User: The target is a sulfurtransferase from Hyphomicrobiales: MHADELTPEQAWHALVDRPSARLVDVRTEPEWLYVGEPDIAGTSKPLLKICWHVFPTMTVNEGFIDQLRASASPDDMLLFLCRSGGRSLAAARAAAAAGYRHAYSIAGGFEGPVDERGHRSTREGWKFAGLPWKQP

The starting nanobody is: QVQLVESGGGLVQAGGTLKLSCAASGSTSGIGYMAWYRQAPGKQRELVASIFISGRILYADSVKGRFTISKDNAENTLYLRMNSLKPEDTAVYYCKATTPRRGGTATYWGQGTQVTVSS

Predicted structure:
């Protein structure tokens, strides 16, 4: 069973319109430090950073649900974001299994999939949608 | 550097129609995301309608079916046609645009245009 998906555009509208909407970035710490991140300061909400895979082993974060519970309530609308959609789908499914009734994966993630030329953010994703982001 | 100038606001009776314009000037190539926001007295600024690079359009629930966002790429102008206006639509309406820049995105706002809907 697939978890629900939203486009980056739909997720942005939810973040702005709905007080209960939370953006959860499930990428790794090197990605946050070197690739950059969504800039949601205009929403007055914190970007929640809870990795799905633990760098450098890239094993599933066994503490993921505990960390999520520390930052969000079960009634919150959780919008999970990763690089291109895979980890965020897994995170959304885990959150749903743990009782989060409004868990969504953001299709295309932050950077989107690689195109035939080896480039990202050319077809889908947060950056492709033109949504706010920043990079060190 | 992008400058955004809104126009078309004014006083209108409930049930009326207004069309807002937002003219973009300056370094307008690369403008991707554009949106209308509004701010009523004593309230936080809220998103009204968005048009994305893909051409996808989204509306806030409070305006669906009444408002239409559109864009004229040749004139670099964003529009908001507002039908069936209600007193609760009274607000300053702001145009927003984003462009790519080194290190992320740059966000630009217009000065706003007042819309007042009398009952």
């Amino acid at each position: 069973m697939h978890a629900d998906e939203l486009t980056p555009e739909q997720a942005w509208h939810a973040l702005v319109d709905r007080p209960s909407a939370r953006l959860v970035d499930v990428r790794t710490e090197p990605e946050w430090l070197y690739v950059g991140e969504p800039d949601i300061a205009g929403t007055s909400k914190p970007l929640l950073k809870i990795c799905w895979h633990v760098f450098p082993t890239m094993t599933v974060n066994e503490g993921f649900i505990d960390q999520l519970r520390a930052s969000a309530s079960p009634d919150d609308m959780l919008l999970f974001l990763c690089r291109s959609g895979g980890r965020s789908l897994a995170a959304a499914r885990a959150a749903a299994a743990a009782g989060y009734r409004h868990a969504y994966s953001i299709a295309g993630g932050f950077e989107g999939p690689v195109d035939e030329r080896g480039h990202r953010s050319t077809r889908e994703g947060w950056k492709f949608a033109g949504l706010p982001w920043k990079q060190p | 550097q992008v400058q955004l100038v809104e126009s078309g606001g004014g006083l209108v009776q409930a049930g009326g129609t207004l069309k807002l314009s937002c003219a973009a000037s300056g370094s307008t190539s690369g403008i991707g995301y554009m949106a209308w926001y509004r701010q009523a007295p004593g309230k936080q600024r809220e998103l009204v309608a968005s048009i994305f690079i893909s051409g996808r359009i989204l509306y806030a629930d409070s305006v669906k079916g009444r408002f239409t966002i559109s864009k004229d790429n040749a004139e670099n102008t964003l529009y908001l046609r507002m039908n069936s206006l209600k007193p609760e639509d009274t607000a300053v309406y702001y145009c927003k645009a984003t462009t790519p820049r080194r290190g992320g995105t740059a966000t630009y706002w217009g000065q706003g245009t007042q819309v007042t809907v009398s009952s």

How does it sit?

Expert: These structures are models, so every effect on binding is a prediction. Numbering is sequential along each chain, not by an antibody scheme.

The nanobody's Y33, L47, S50, F52, R56 and L58 face a target helix carrying E9, Q10, W12, H13 and V16. In CDR3, G103 and T105 form backbone hydrogen bonds with Q135 and W133 in a target loop.

User: What does S50→T do? This CDR2 serine packs against the target's H13 and hydrogen-bonds to it.

Expert: Predicted affinity decreases, and the variant has no reliable docked position. Threonine keeps the hydroxyl, but its extra methyl may crowd the histidine.

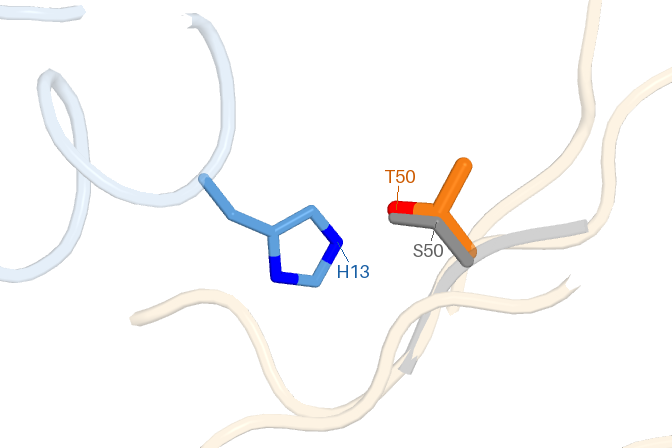
S50→T overlaid on the earlier pose beside H13, with the old side chain gray, the new one orange and target residues blue. The close-ups each come from a single predicted structure, whose polar contacts are dashed; the text goes by what most predictions agree on, which may be fewer bonds.

User: And S50→A, at the same contact with H13?

Expert: Predicted binding is reduced, again without a convincing pose. Alanine cannot make the side-chain hydrogen bond, so this spot seems to need both a hydroxyl and a small size.

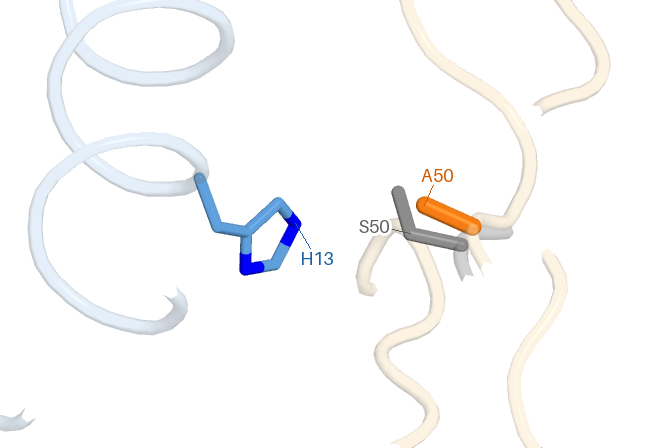
S50→A beside the target's H13.

User: I53 in CDR2 rests against the target's A129. What about I53→R?

Expert: The modelled interaction gets much stronger, making this the current lead. R53 packs against the target's F128 and A129 and forms a backbone-to-backbone hydrogen bond with A129. The nanobody's Y33 also gains packing with the target's W12. Arginine's long, flexible chain probably lies along this helix end better than branched isoleucine.

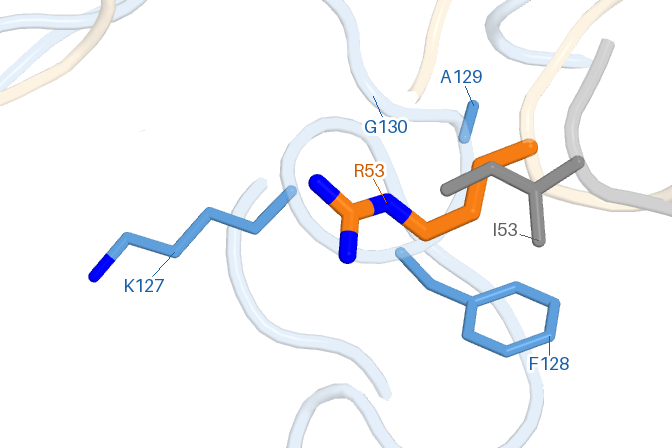
I53→R with target residues K127, F128, A129 and G130.

User: Its neighbor S54 hydrogen-bonds to the target's E9 and touches F128. How does S54→T fare?

Expert: Predicted affinity increases sharply, and the mutation joins R53 in the current lead. T54 keeps both contacts and also reaches the target's A129, plausibly through its added methyl.

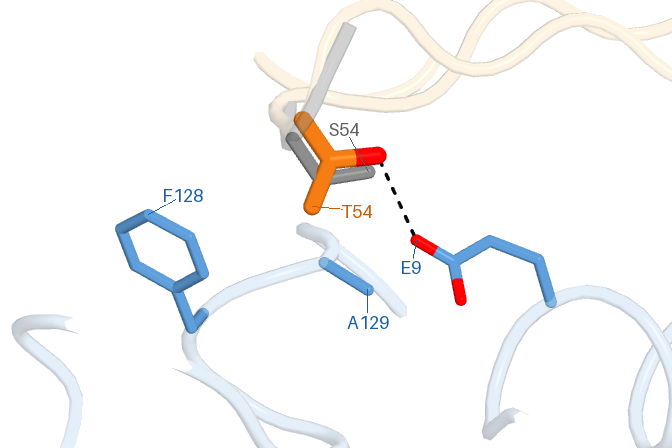
S54→T with target residues E9, F128 and A129.

User: G104 in CDR3 only grazes the target's W133 and K134. What happens with G104→A?

Expert: It is predicted to diminish binding greatly. A104 does pack against K134, but it sits between the residues that pair with the target's backbone. That pairing may depend on a conformation that comes easily only to glycine.

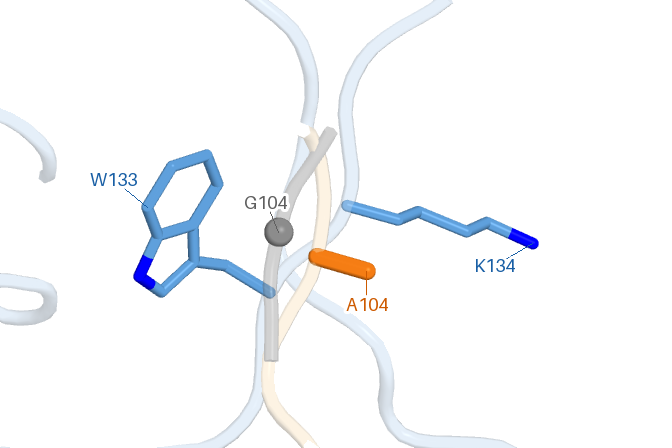
G104→A near the target's W133 and K134.

User: And G104→S, beside those same residues?

Expert: The modelled interaction gets far weaker. S104 also touches K134, while the nanobody's R53 loses its packing against the target's F128 and A129. Polar or not, a side chain here seems to disturb the fit.

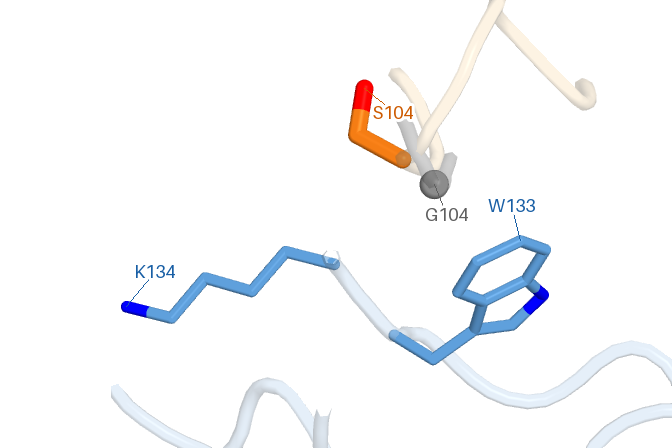
G104→S near the target's W133 and K134.

User: What does S50→R make of the serine's contact with the target's H13?

Expert: Predicted affinity decreases steeply, and no dependable pose emerges. Arginine is probably too bulky for a site where even threonine fares poorly.

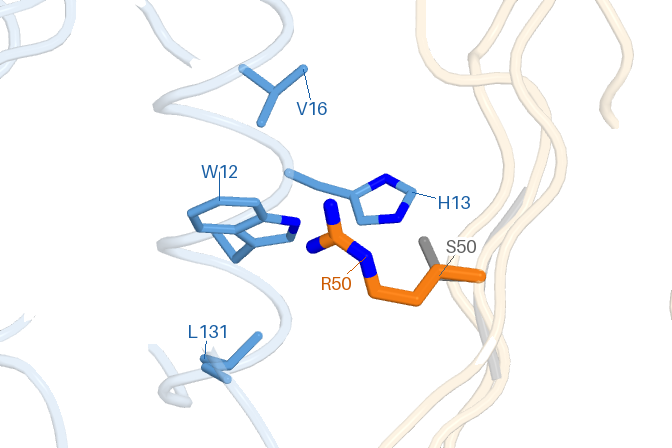
S50→R overlaid on the earlier pose, with target residues W12, H13, V16 and L131.

User: L58 in CDR2 lies across the target's E9, Q10 and H13. What about L58→P?

Expert: Predicted binding is greatly reduced, and the placement becomes uncertain. Proline lacks leucine's reach and a backbone NH, so it may both give up the packing and distort the nanobody's strand.

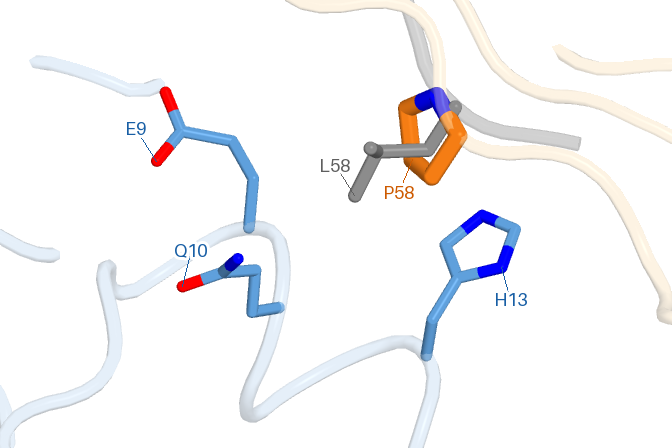
L58→P with target residues E9, Q10 and H13.

User: T98 in CDR3 hydrogen-bonds to the backbone of the target's G130. How does T98→S compare?

Expert: The modelled interaction gets much weaker. S98 only brushes G130, and the nanobody's R53 loses its packing with the target's F128. Threonine's branch may hold this region in shape in a way serine cannot.

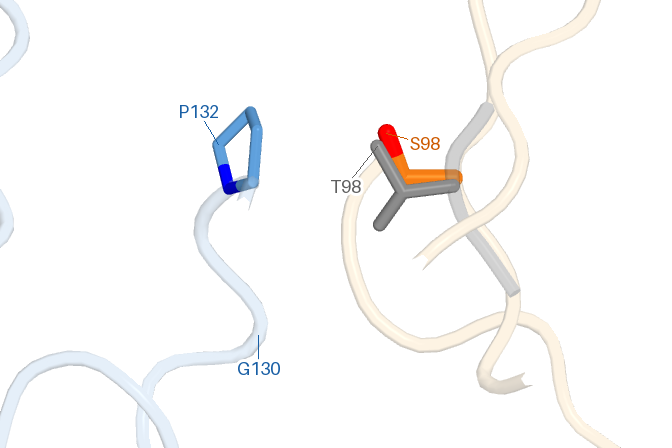
T98→S near the target's G130 and P132.

User: R53 now packs against the target's F128, A129 and G130, with a backbone bond to A129. What does R53→T do?

Expert: It is predicted to diminish binding. T53 keeps that bond and adds hydrogen bonds to the backbone of A129 and G130, but packs only against A129. Arginine's broader coverage appears to be worth more.

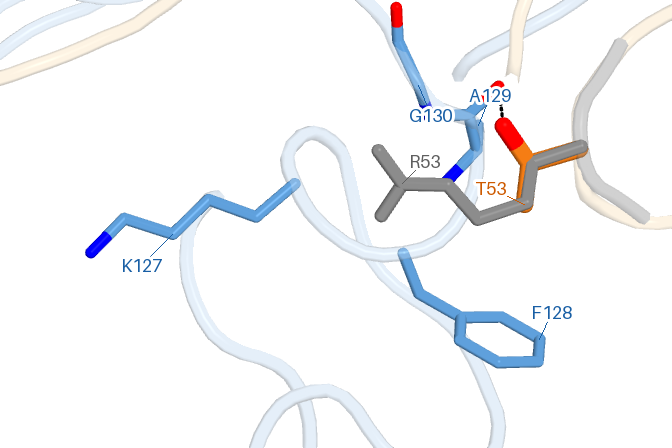
R53→T with target residues K127, F128, A129 and G130.

User: F52 in CDR2 nestles among the target's E9, W12, H13 and L131. And F52→R?

Expert: Predicted affinity decreases drastically, with no trustworthy pose. Arginine could in principle pair with E9, but replacing the ring likely buries a charge in a largely nonpolar pocket.

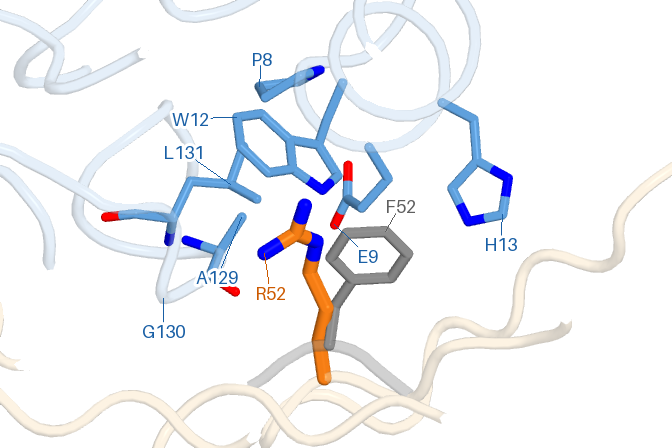
F52→R overlaid on the earlier pose, with target residues P8, E9, W12, H13, A129, G130 and L131.

User: P100 in CDR3 has no consistent contact with the target. What about P100→R?

Expert: Predicted binding is improved, so R100 enters the current lead. It makes no lasting contact either, but the nanobody's T98 trades its bond to the target's G130 for packing against P132. Removing proline may let CDR3 settle differently, and that bond appears dispensable.

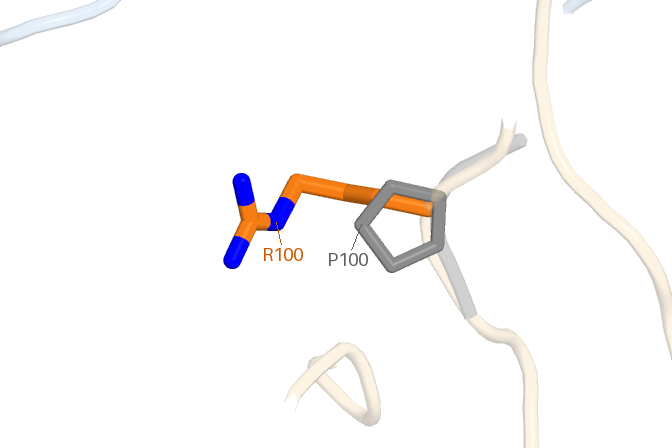
P100→R, with no target residue close enough to draw.

User: G30 in CDR1 also lacks a stable contact. What does G30→S do?

Expert: Predicted binding is essentially unchanged, and the current lead keeps glycine. Serine likewise stays clear of the target, which probably explains the indifference.

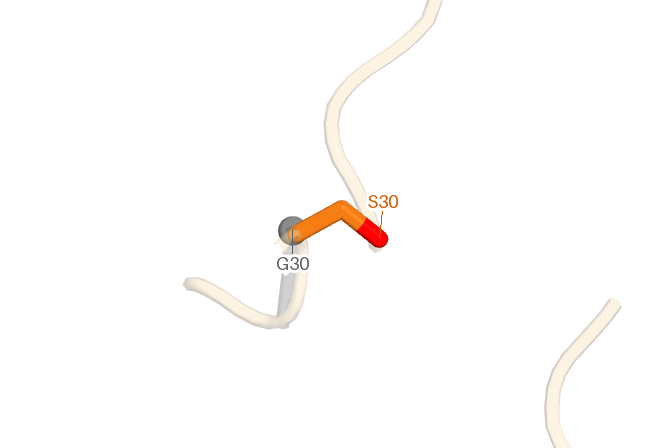
G30→S, with no target residue close enough to draw.

User: T107 in CDR3 makes no regular contact with the target. How does T107→D fare?

Expert: It is predicted to boost binding, and the current lead takes it on. D107 just skims the target's P132, too little to explain the gain.

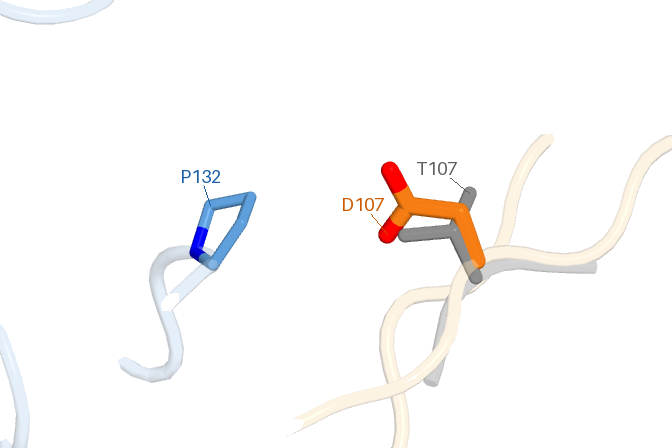
T107→D near the target's P132.

User: T54 hydrogen-bonds to the target's E9 and packs against F128 and A129. What happens with T54→S?

Expert: Predicted affinity stays about the same, so T54 remains. S54 keeps E9 and F128 but loses A129, while the nanobody's R56 picks up the target's T7. That contact may compensate, or the methyl may matter less after the intervening mutations. Either way, threonine's earlier advantage seems to depend on context.

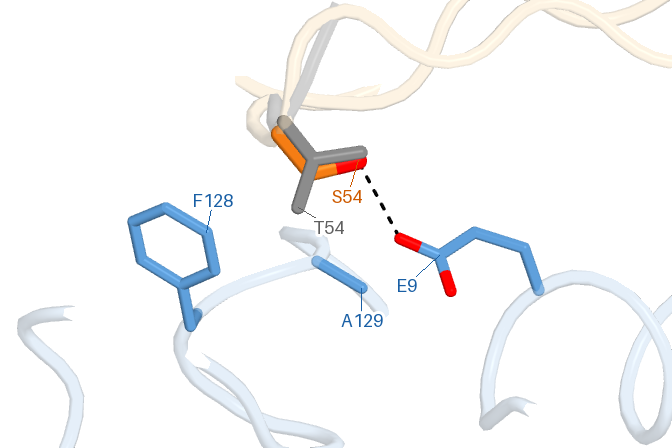
T54→S with target residues E9, F128 and A129.

User: Which design comes out best?

Expert: The one with I53→R/S54→T/P100→R/T107→D, whose predicted binding is greatly improved over the start, with a confidently modelled interface.

Its sequence is: QVQLVESGGGLVQAGGTLKLSCAASGSTSGIGYMAWYRQAPGKQRELVASIFRTGRILYADSVKGRFTISKDNAENTLYLRMNSLKPEDTAVYYCKATTRRRGGTADYWGQGTQVTVSS

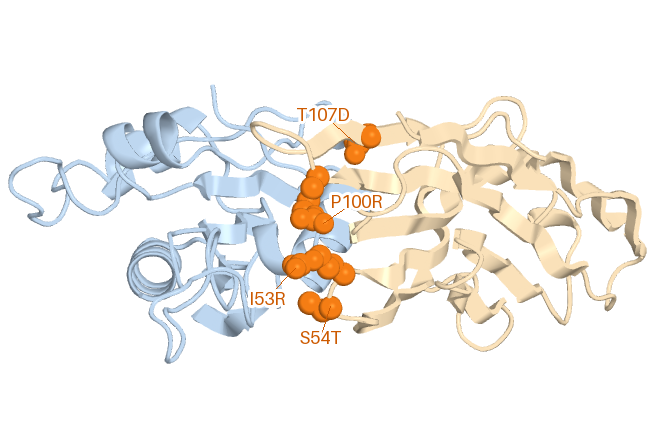
The final complex, with the target pale blue, the nanobody pale orange and side chains that differ from the start as orange spheres.

User: What does this target want from a binder?

Expert: Against the target's E9–V16 helix, the predictions favor the nanobody's small, hydrogen-bonding S50, aromatic F52 and hydrophobic L58. Y33, L47 and R56 also contribute contacts, the last through a salt bridge to the target's E9, though no variant tests them.

Around the target's F128–G130, they favor a long arginine at nanobody position 53. At 54, a small hydroxyl side chain reaches the target's E9, with threonine matching or beating serine.

Along the target's P132–Q135, they favor backbone pairing through the nanobody's G103 and T105, with glycine between them and branched T98 nearby. R100 and D107 are also preferred, perhaps for indirect reasons.

The changes to avoid, by these predictions, are enlarging S50 or removing its hydroxyl, putting arginine in place of F52, shortening R53, introducing proline at 58, trimming T98 to serine and adding a side chain at 104.